# A nanobody against the host cell division inhibitor Icd-like protein

A phenylalanine in a surface loop was the landmark of this site, with several nanobody side chains gathered around it. It belonged to the target, the host cell division inhibitor Icd-like protein from Enterobacterales.

Target sequence: MAYSHSTQTRPEKTYQWRFLALNRSDMSAKCCRVSVEALTEHDARMVLAPFFILSFAGRLPVPEVANV

Starting nanobody: QVQLQESGGGLVQAGGSLRLSCAASGTTFGIIGSGWYRQAPGKERELVASILGGTTYYYADSVKGRFTISRDNAKNTVYLQMNSLKPEDTAVYYCAVLVPLSGSWPPLRLYWGQGTQVTVSS

Modelled complex:
């Protein structure tokens, strides 16, 4: 039985950050789909942006919702 | 579950060298990208160097010409050779890797090491 006192406590919320990605070293390649699980879009972009031109394509929560 | 073991940190005099290692275990898919990040006290974590597919590299301007990232794909290990170290290189260094997973919007899972301290004294 979940009690209401704990409903305000949430684990760190990780999202799946979805991008359309164009390889910087092969601009003739098809744009591909890629996603990264990370806390923020900044972190997801930080690991990919050196290598890809990224277009944001969505954010999905990782299922960490606390249920009461 | 992927685990990262960082090693090679420590205390070194300015002008010295260290080689960091990050060995990945527990992956069935291997690693498609890897990098080194650092966080000095009171500062945000910053990208130092990264490598994709063994041939595509990025270096922060502050480390270009001094640091070299490399990878041994057979061992799932990434290295950071740090030369000409300066006191401003003092930080906790974190390895990060991207592991491809299966899925409809193909996910890369980002894993972080626990960090290794590098201290550069004058």
């Amino acid at each position: 039985m979940a009690y209401s006192h704990s409903t305000q406590t949430r684990p760190e919320k990780t999202y799946q950050w979805r991008f359309l990605a164009l390889n910087r070293s092969d601009m003739s390649a098809k744009c591909c789909r890629v996603s990264v699980e990370a806390l923020t879009e900044h972190d997801a972009r930080m690991v990919l942006a050196p290598f890809f031109i990224l277009s944001f394509a969505g954010r999905l929560p990782v299922p960490e919702v606390a249920n009461v | 579950q992927v685990q990262l073991q960082e090693s090679g940190g420590g205390l070194v005099q300015a002008g010295g060298s260290l080689r960091l290692s990050c060995a990945a275990s527990g992956t069935t898919f291997g690693i498609i990208g890897s990098g080194w990040y650092r966080q000095a006290p009171g500062k945000e974590r910053e990208l130092v160097a990264s490598i994709l597919g063994g041939t595509t590299y990025y270096y922060a301007d502050s480390v270009k010409g001094r640091f070299t990232i490399s990878r041994d794909n057979a061992k799932n290990t990434v290295y950071l050779q740090m030369n000409s170290l300066k006191p401003e290189d003092t930080a906790v260094y974190y390895c990060a890797v991207l592991v491809p997973l299966s899925g409809s919007w193909p996910p890369l899972r980002l894993y972080w090491g626990q960090g290794t301290q590098v201290t550069v004294s004058s």

All structures and outcomes here were predicted by a model, and real binding may differ. Residues are numbered sequentially along each chain, not by an antibody scheme.

In the starting design, Ser50, Leu52 and Thr56 of the binder's CDR2 surrounded that landmark, target Phe51, while binder Leu47 and Tyr58 lay against target Pro50. Binder Tyr37, Leu98 and Leu110 covered Val47 on a target helix, and CDR3 ran along the target strand from Arg33 to Glu37. Each mutant was made from, and compared with, the best design so far, called the baseline.

## 1. Alanine in place of Ser50

With alanine in place of Ser50 in CDR2, the mutant matched the baseline in silico. Both side chains rested on target Phe51, so the hydroxyl seemed dispensable. Binder Tyr37 gained a hydrogen bond to the backbone of target Met46 without evident benefit, and serine stayed.

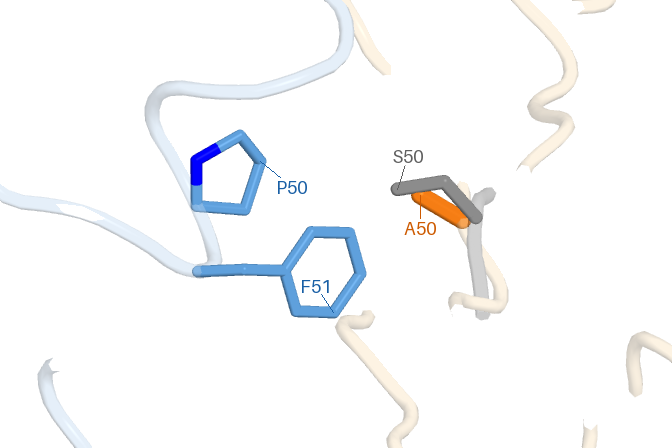
Alanine (orange) in place of Ser50 (gray), with target Pro50 and Phe51 in blue. Dashes in these pictures mark polar contacts in a single prediction; the text counts only contacts that most of the models share.

## 2. Isoleucine in place of Leu98

Isoleucine in place of Leu98 in CDR3 underperformed in silico. Leucine had packed against target Val47, whereas the mutant could not be placed reliably on the target. Branching nearer the backbone may have spoiled the fit, but there were no dependable contacts to confirm this.

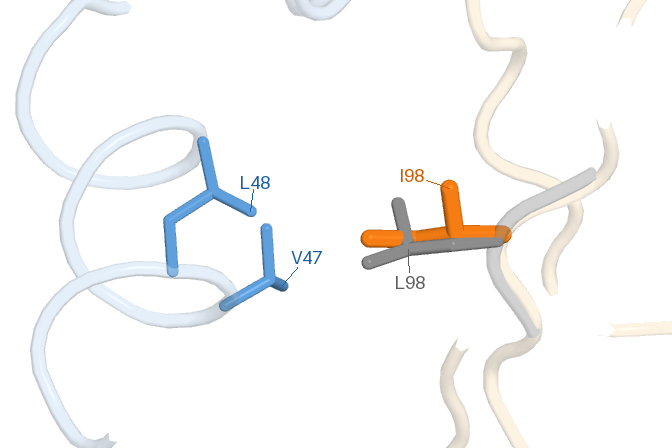
Isoleucine in place of Leu98, overlaid on the earlier pose beside target Val47 and Leu48.

## 3. Aspartate in place of Thr56

Aspartate in place of Thr56 in CDR2 made no appreciable difference in silico. Like threonine, it lay against target Phe51. The position accommodated a short, negatively charged side chain, but the carboxylate found no new partner, and the substitution was not kept.

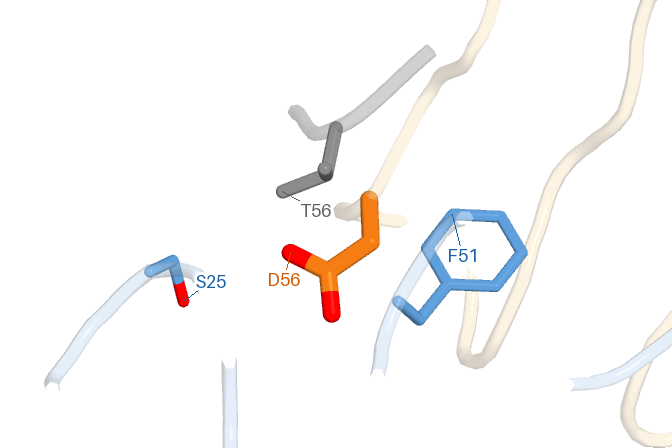
Aspartate in place of Thr56, near target Ser25 and Phe51.

## 4. Methionine in place of Leu98

The mutant with methionine in place of Leu98 underperformed the baseline in silico. Where leucine had met target Val47, there was again no trustworthy pose to inspect. Since methionine and isoleucine are both hydrophobic, the position probably depended on leucine's particular shape.

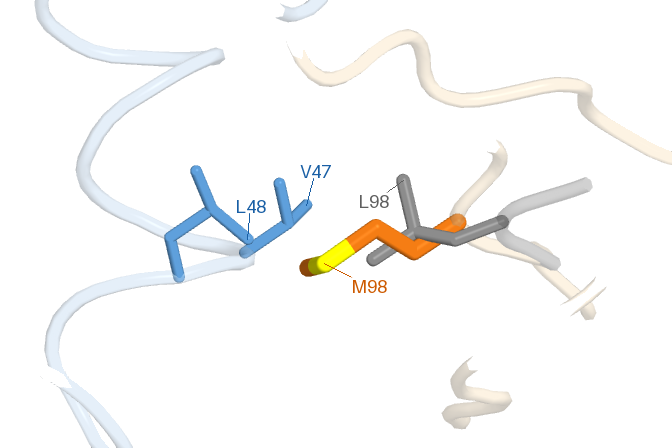
Methionine in place of Leu98, overlaid on the earlier pose beside target Val47 and Leu48.

## 5. Asparagine in place of Arg109

Putting asparagine in place of Arg109 in CDR3 gave a mutant that underperformed in silico. Arginine had formed a salt bridge with target Glu37, which a short, neutral amide cannot do. That loss was a plausible cause, although the mutant's position on the target was too uncertain to interpret.

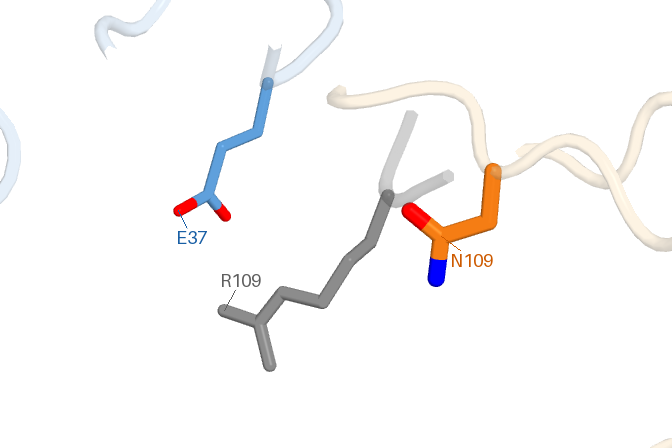
Asparagine in place of Arg109, with target Glu37.

## 6. Arginine in place of Thr56

Arginine in place of Thr56 outperformed the baseline in silico by a wide margin. It preserved the packing on target Phe51 and added a hydrogen bond to target Asn23, while binder Tyr58 also came against Phe51. Arginine's long stem can lie along a ring while its tip donates hydrogen bonds farther away, a reach that threonine and aspartate presumably lacked. This mutant became the baseline.

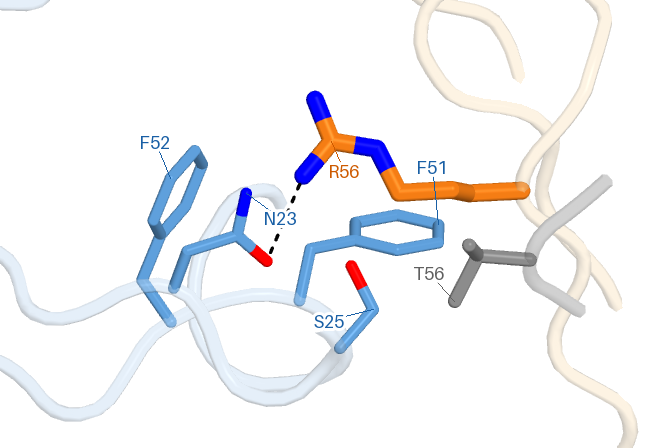
Arginine in place of Thr56, among target Asn23, Ser25, Phe51 and Phe52.

## 7. Tyrosine in place of Pro107

Tyrosine in place of Pro107 in CDR3 came out level with the baseline in silico. Either residue only grazed target Ser35. Elsewhere, binder Tyr37 gained hydrogen bonds to the backbone of target Met46 and Val47, and binder Leu52 reached target Leu48, but Tyr37 and Leu110 of the binder stopped packing on Val47. These changes may have offset each other, and proline stayed.

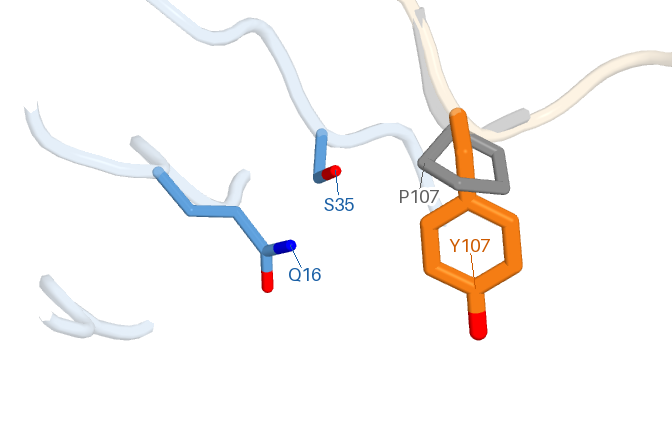
Tyrosine in place of Pro107, with target Gln16 and Ser35.

## 8. Leucine in place of Gly33

With leucine in place of Gly33 in CDR1, the mutant outperformed the baseline in silico. Glycine, having no side chain, had made no consistent contact. Leucine reached both Val47 and Phe51 of the target, probably filling a hydrophobic gap between the helix and the loop. It was carried forward alongside Arg56.

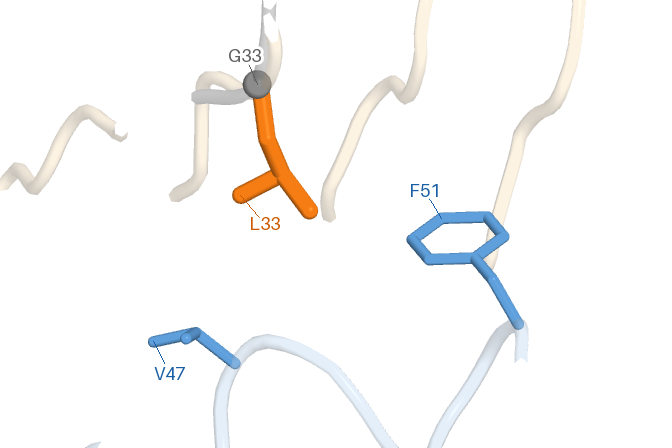
Leucine in place of Gly33, with target Val47 and Phe51.

## 9. Arginine in place of Leu110

Arginine in place of Leu110 in CDR3 underperformed severely in silico. In the baseline, leucine packed against target Ala38, Asp43 and Val47, and its backbone hydrogen-bonded to that of Glu37. Arginine kept only the Val47 contact. Binder Leu33 and Tyr37 also left Val47, and binder Leu98 left target Val36.

New packing by binder Trp105 on target Arg18, Leu20 and Arg33 did not compensate. A long, charged side chain seemed ill suited to this largely nonpolar spot, despite the acidic residues nearby.

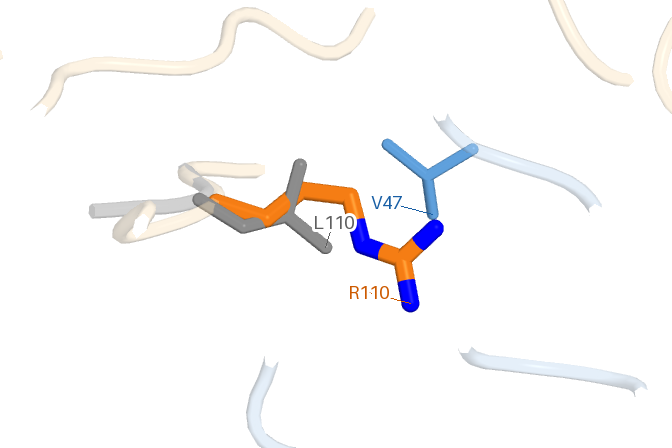
Arginine in place of Leu110 near target Val47, with the earlier binder overlaid on the new pose.

## 10. Phenylalanine in place of Leu110

The mutant carrying phenylalanine in place of Leu110 underperformed by a large margin in silico. The ring lay on target Val36 and Val47, but the binder shifted, and leucine's contacts with target Glu37, Ala38 and Asp43 disappeared. Binder Leu33 and Leu98 lost their hold on Val47.

The shifted pose brought other contacts, including a hydrogen bond from binder Glu44 to target His42. Hydrophobicity alone was evidently insufficient, and the ring was probably too bulky for leucine's space.

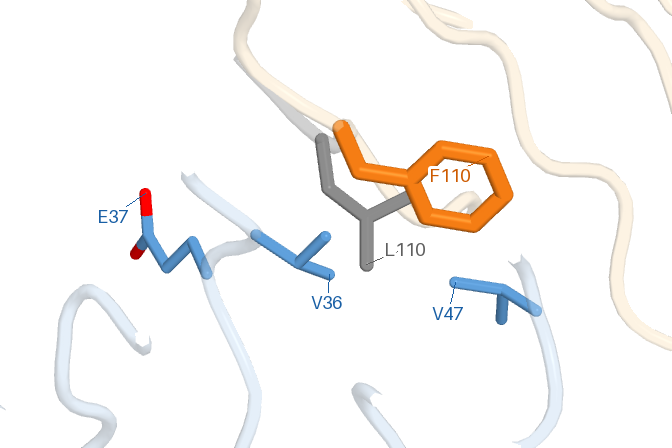
Phenylalanine in place of Leu110 near target Val36, Glu37 and Val47, with the earlier binder overlaid on the new pose.

## 11. Valine in place of Ile51

Valine in place of Ile51 in CDR2 performed much like the baseline in silico. Both residues only brushed target Phe51, so trimming a carbon presumably cost little. Binder Arg45 picked up a contact with target Met46, but the baseline was unchanged.

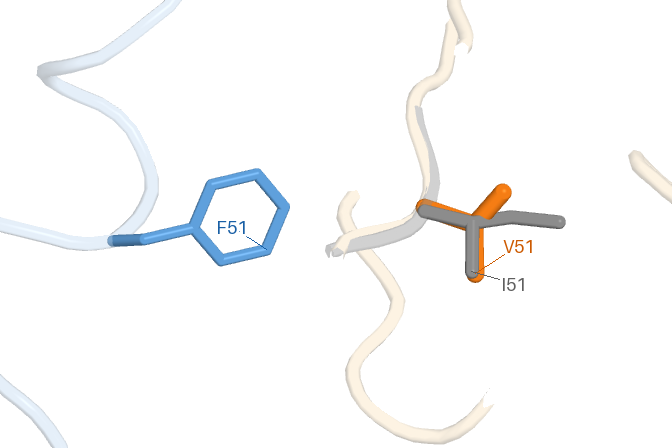
Valine in place of Ile51, with target Phe51.

## 12. Phenylalanine in place of Tyr58

Phenylalanine in place of Tyr58 in CDR2 was neutral in silico and was not adopted. The ring still covered target Pro50 and Phe51, suggesting that tyrosine contributed through its nonpolar surface and had little need of its hydroxyl.

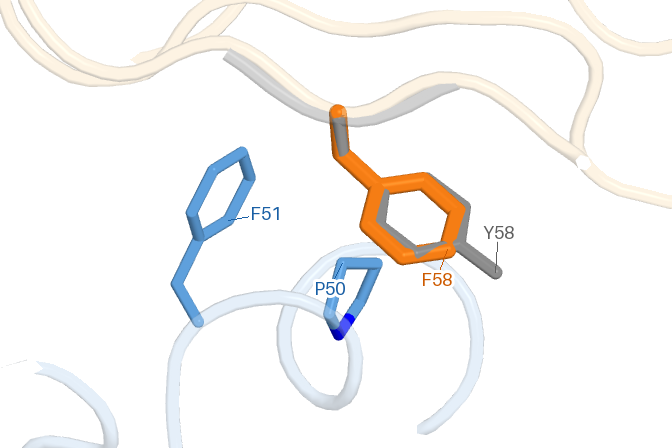
Phenylalanine in place of Tyr58, beside target Pro50 and Phe51.

## 13. Asparagine in place of Pro106

Asparagine in place of Pro106 in CDR3 outperformed the baseline in silico. Proline had rested on target Val34, whereas asparagine hydrogen-bonded to the backbone of target Arg33. Nearby, binder Ser104 gained a hydrogen bond to target Arg18, and binder Trp105 settled against Arg18 and Phe19. Binder Leu33 and Leu98 gave up contacts with target Val47 and Val36, respectively.

Proline restricts the backbone and cannot donate a hydrogen bond, so the gain may have come from the new bond, a better-seated loop, or both. Asn106 joined Leu33 and Arg56 in the baseline.

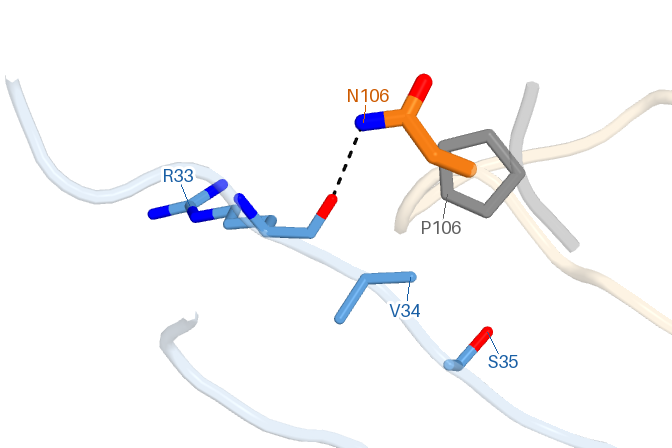
Asparagine in place of Pro106, along target Arg33, Val34 and Ser35.

## 14. Phenylalanine in place of Leu108

With phenylalanine in place of Leu108 in CDR3, performance in silico was about the same. Both residues packed on target Val34 and made backbone-to-backbone hydrogen bonds with Ser35 and Glu37. Added contacts elsewhere, including a hydrogen bond from binder Arg56 to target Ser25, brought no clear advantage, and leucine remained.

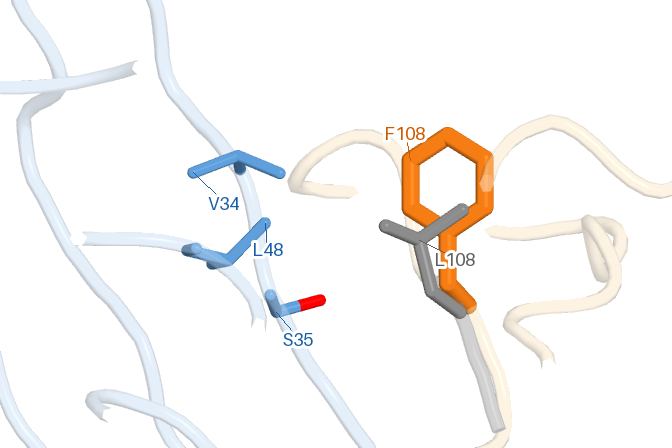
Phenylalanine in place of Leu108, with target Val34, Ser35 and Leu48.

## 15. Arginine in place of Leu108

Arginine in place of Leu108 matched the baseline in silico and was not retained. Its packing moved from target Val34 to Ser35, while the backbone bonds to Ser35 and Glu37 persisted. Tolerance of aliphatic, aromatic and charged residues suggested that this position worked mainly through its backbone. The bond from binder Ser104 to target Arg18 vanished at no apparent cost.

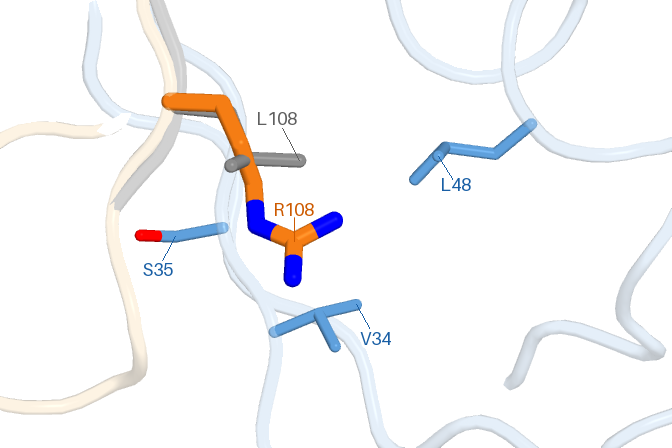
Arginine in place of Leu108, with target Val34, Ser35 and Leu48.

## 16. Alanine in place of Leu110

Alanine in place of Leu110 underperformed in silico. It merely skimmed target Glu37, losing leucine's backbone bond there and its packing on Ala38, Asp43 and Val47. Binder Arg109 also stopped packing against Glu37. A methyl group was probably too small for the space, though this cost less than introducing arginine or phenylalanine had.

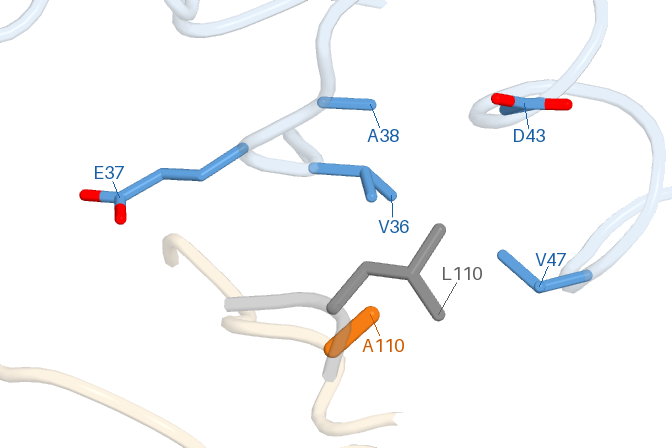
Alanine in place of Leu110, among target Val36, Glu37, Ala38, Asp43 and Val47.

## 17. Isoleucine in place of Leu52

The mutant with isoleucine in place of Leu52 in CDR2 was on a par with the baseline in silico. Either isomer lay against target Phe51 and Phe52, and binder Leu98 gained a contact with target Leu48. This aromatic patch seemed less sensitive to branching than the surroundings of binder position 98. Leucine stayed.

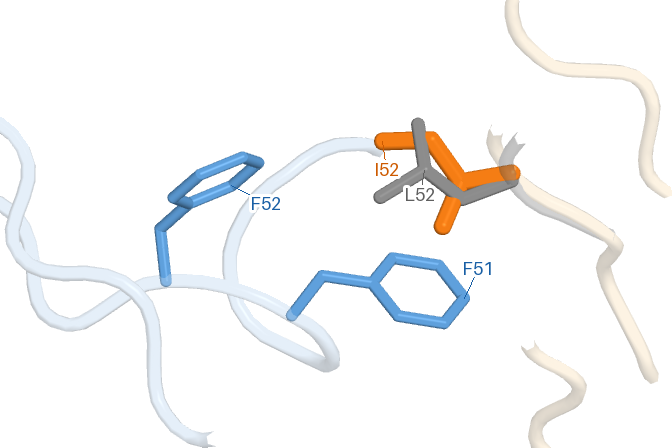
Isoleucine in place of Leu52, beside target Phe51 and Phe52.

## 18. Isoleucine in place of Tyr58

Isoleucine in place of Tyr58 left performance in silico essentially unchanged. Packing on target Pro50 and Phe51 survived without an aromatic ring, and binder Trp112 gained a hydrogen bond to target Asp43. As with phenylalanine, nonpolar surface appeared to be enough. The baseline kept its tyrosine.

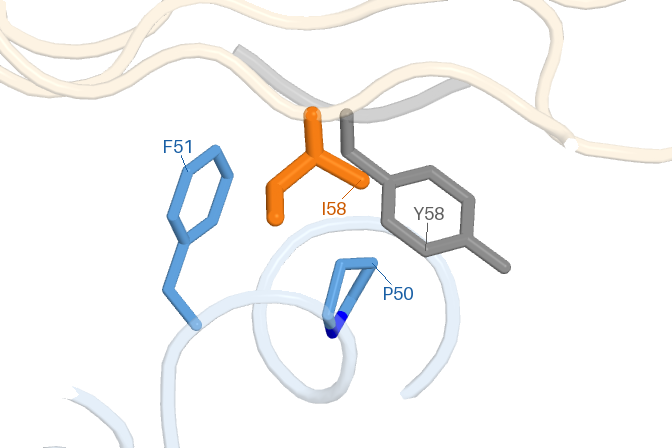
Isoleucine in place of Tyr58, beside target Pro50 and Phe51.

## 19. Asparagine in place of Arg109

Asparagine in place of Arg109, now on the baseline carrying Leu33, Arg56 and Asn106, underperformed heavily in silico. The salt bridge and packing with target Glu37 gave way to glancing contact with Ser35 and Val36. The binder shifted, its Leu101 leaving Glu37 and its Ser104 and Trp105 leaving target Arg18. The charge pair therefore seemed to help hold CDR3 in position, even in a design improved elsewhere.

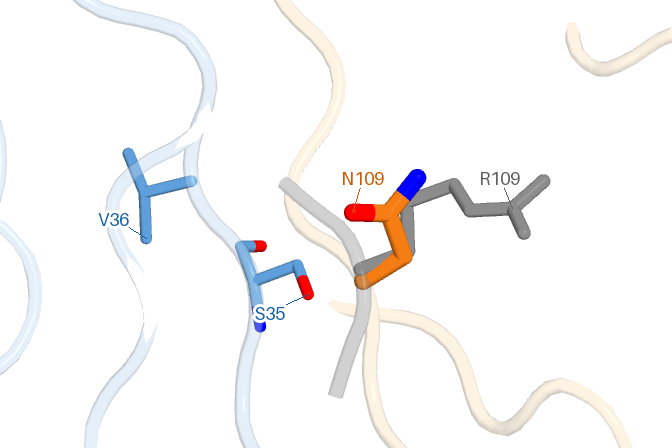
Asparagine in place of Arg109 near target Ser35 and Val36, with the earlier binder overlaid on the new pose.

## The final design

The best design was mutant 13, with leucine in place of Gly33, arginine in place of Thr56 and asparagine in place of Pro106. It far outperformed the starting nanobody in silico, and its interface was predicted with confidence.

Final sequence: QVQLQESGGGLVQAGGSLRLSCAASGTTFGIILSGWYRQAPGKERELVASILGGTRYYYADSVKGRFTISRDNAKNTVYLQMNSLKPEDTAVYYCAVLVPLSGSWNPLRLYWGQGTQVTVSS

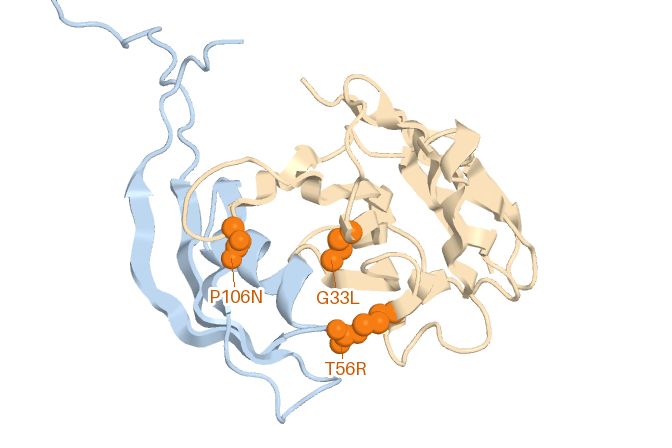
The final complex, with the target pale blue, the binder pale orange, and the substituted Leu33, Arg56 and Asn106 side chains as orange spheres.

## What this target wanted from a binder

Around target Pro50, Phe51 and Phe52, the predictions favored nonpolar cover with some freedom of shape: leucine or isoleucine at binder position 52, an aromatic residue or isoleucine at 58, and serine or alanine at 50. The gains here came from added reach, with leucine at 33 meeting Phe51 and, above all, arginine at 56 packing on that residue while hydrogen-bonding to its backbone and to target Asn23.

Along the target strand from Arg33 to Glu37, they favored backbone pairing through binder residues 105, 108 and 110, supported by asparagine at 106. The side chain at 108 could vary widely. Binder Trp105 packed broadly here, as framework Tyr37 did on the helix, but neither was tested by substitution.

The predictions were strictest near target Glu37 and Val47, where they favored arginine at binder position 109 for the salt bridge and leucine at both 98 and 110. The substitutions to avoid were a short, neutral residue at 109, a differently shaped hydrophobe at 98, and a charged, bulkier or much smaller side chain at 110.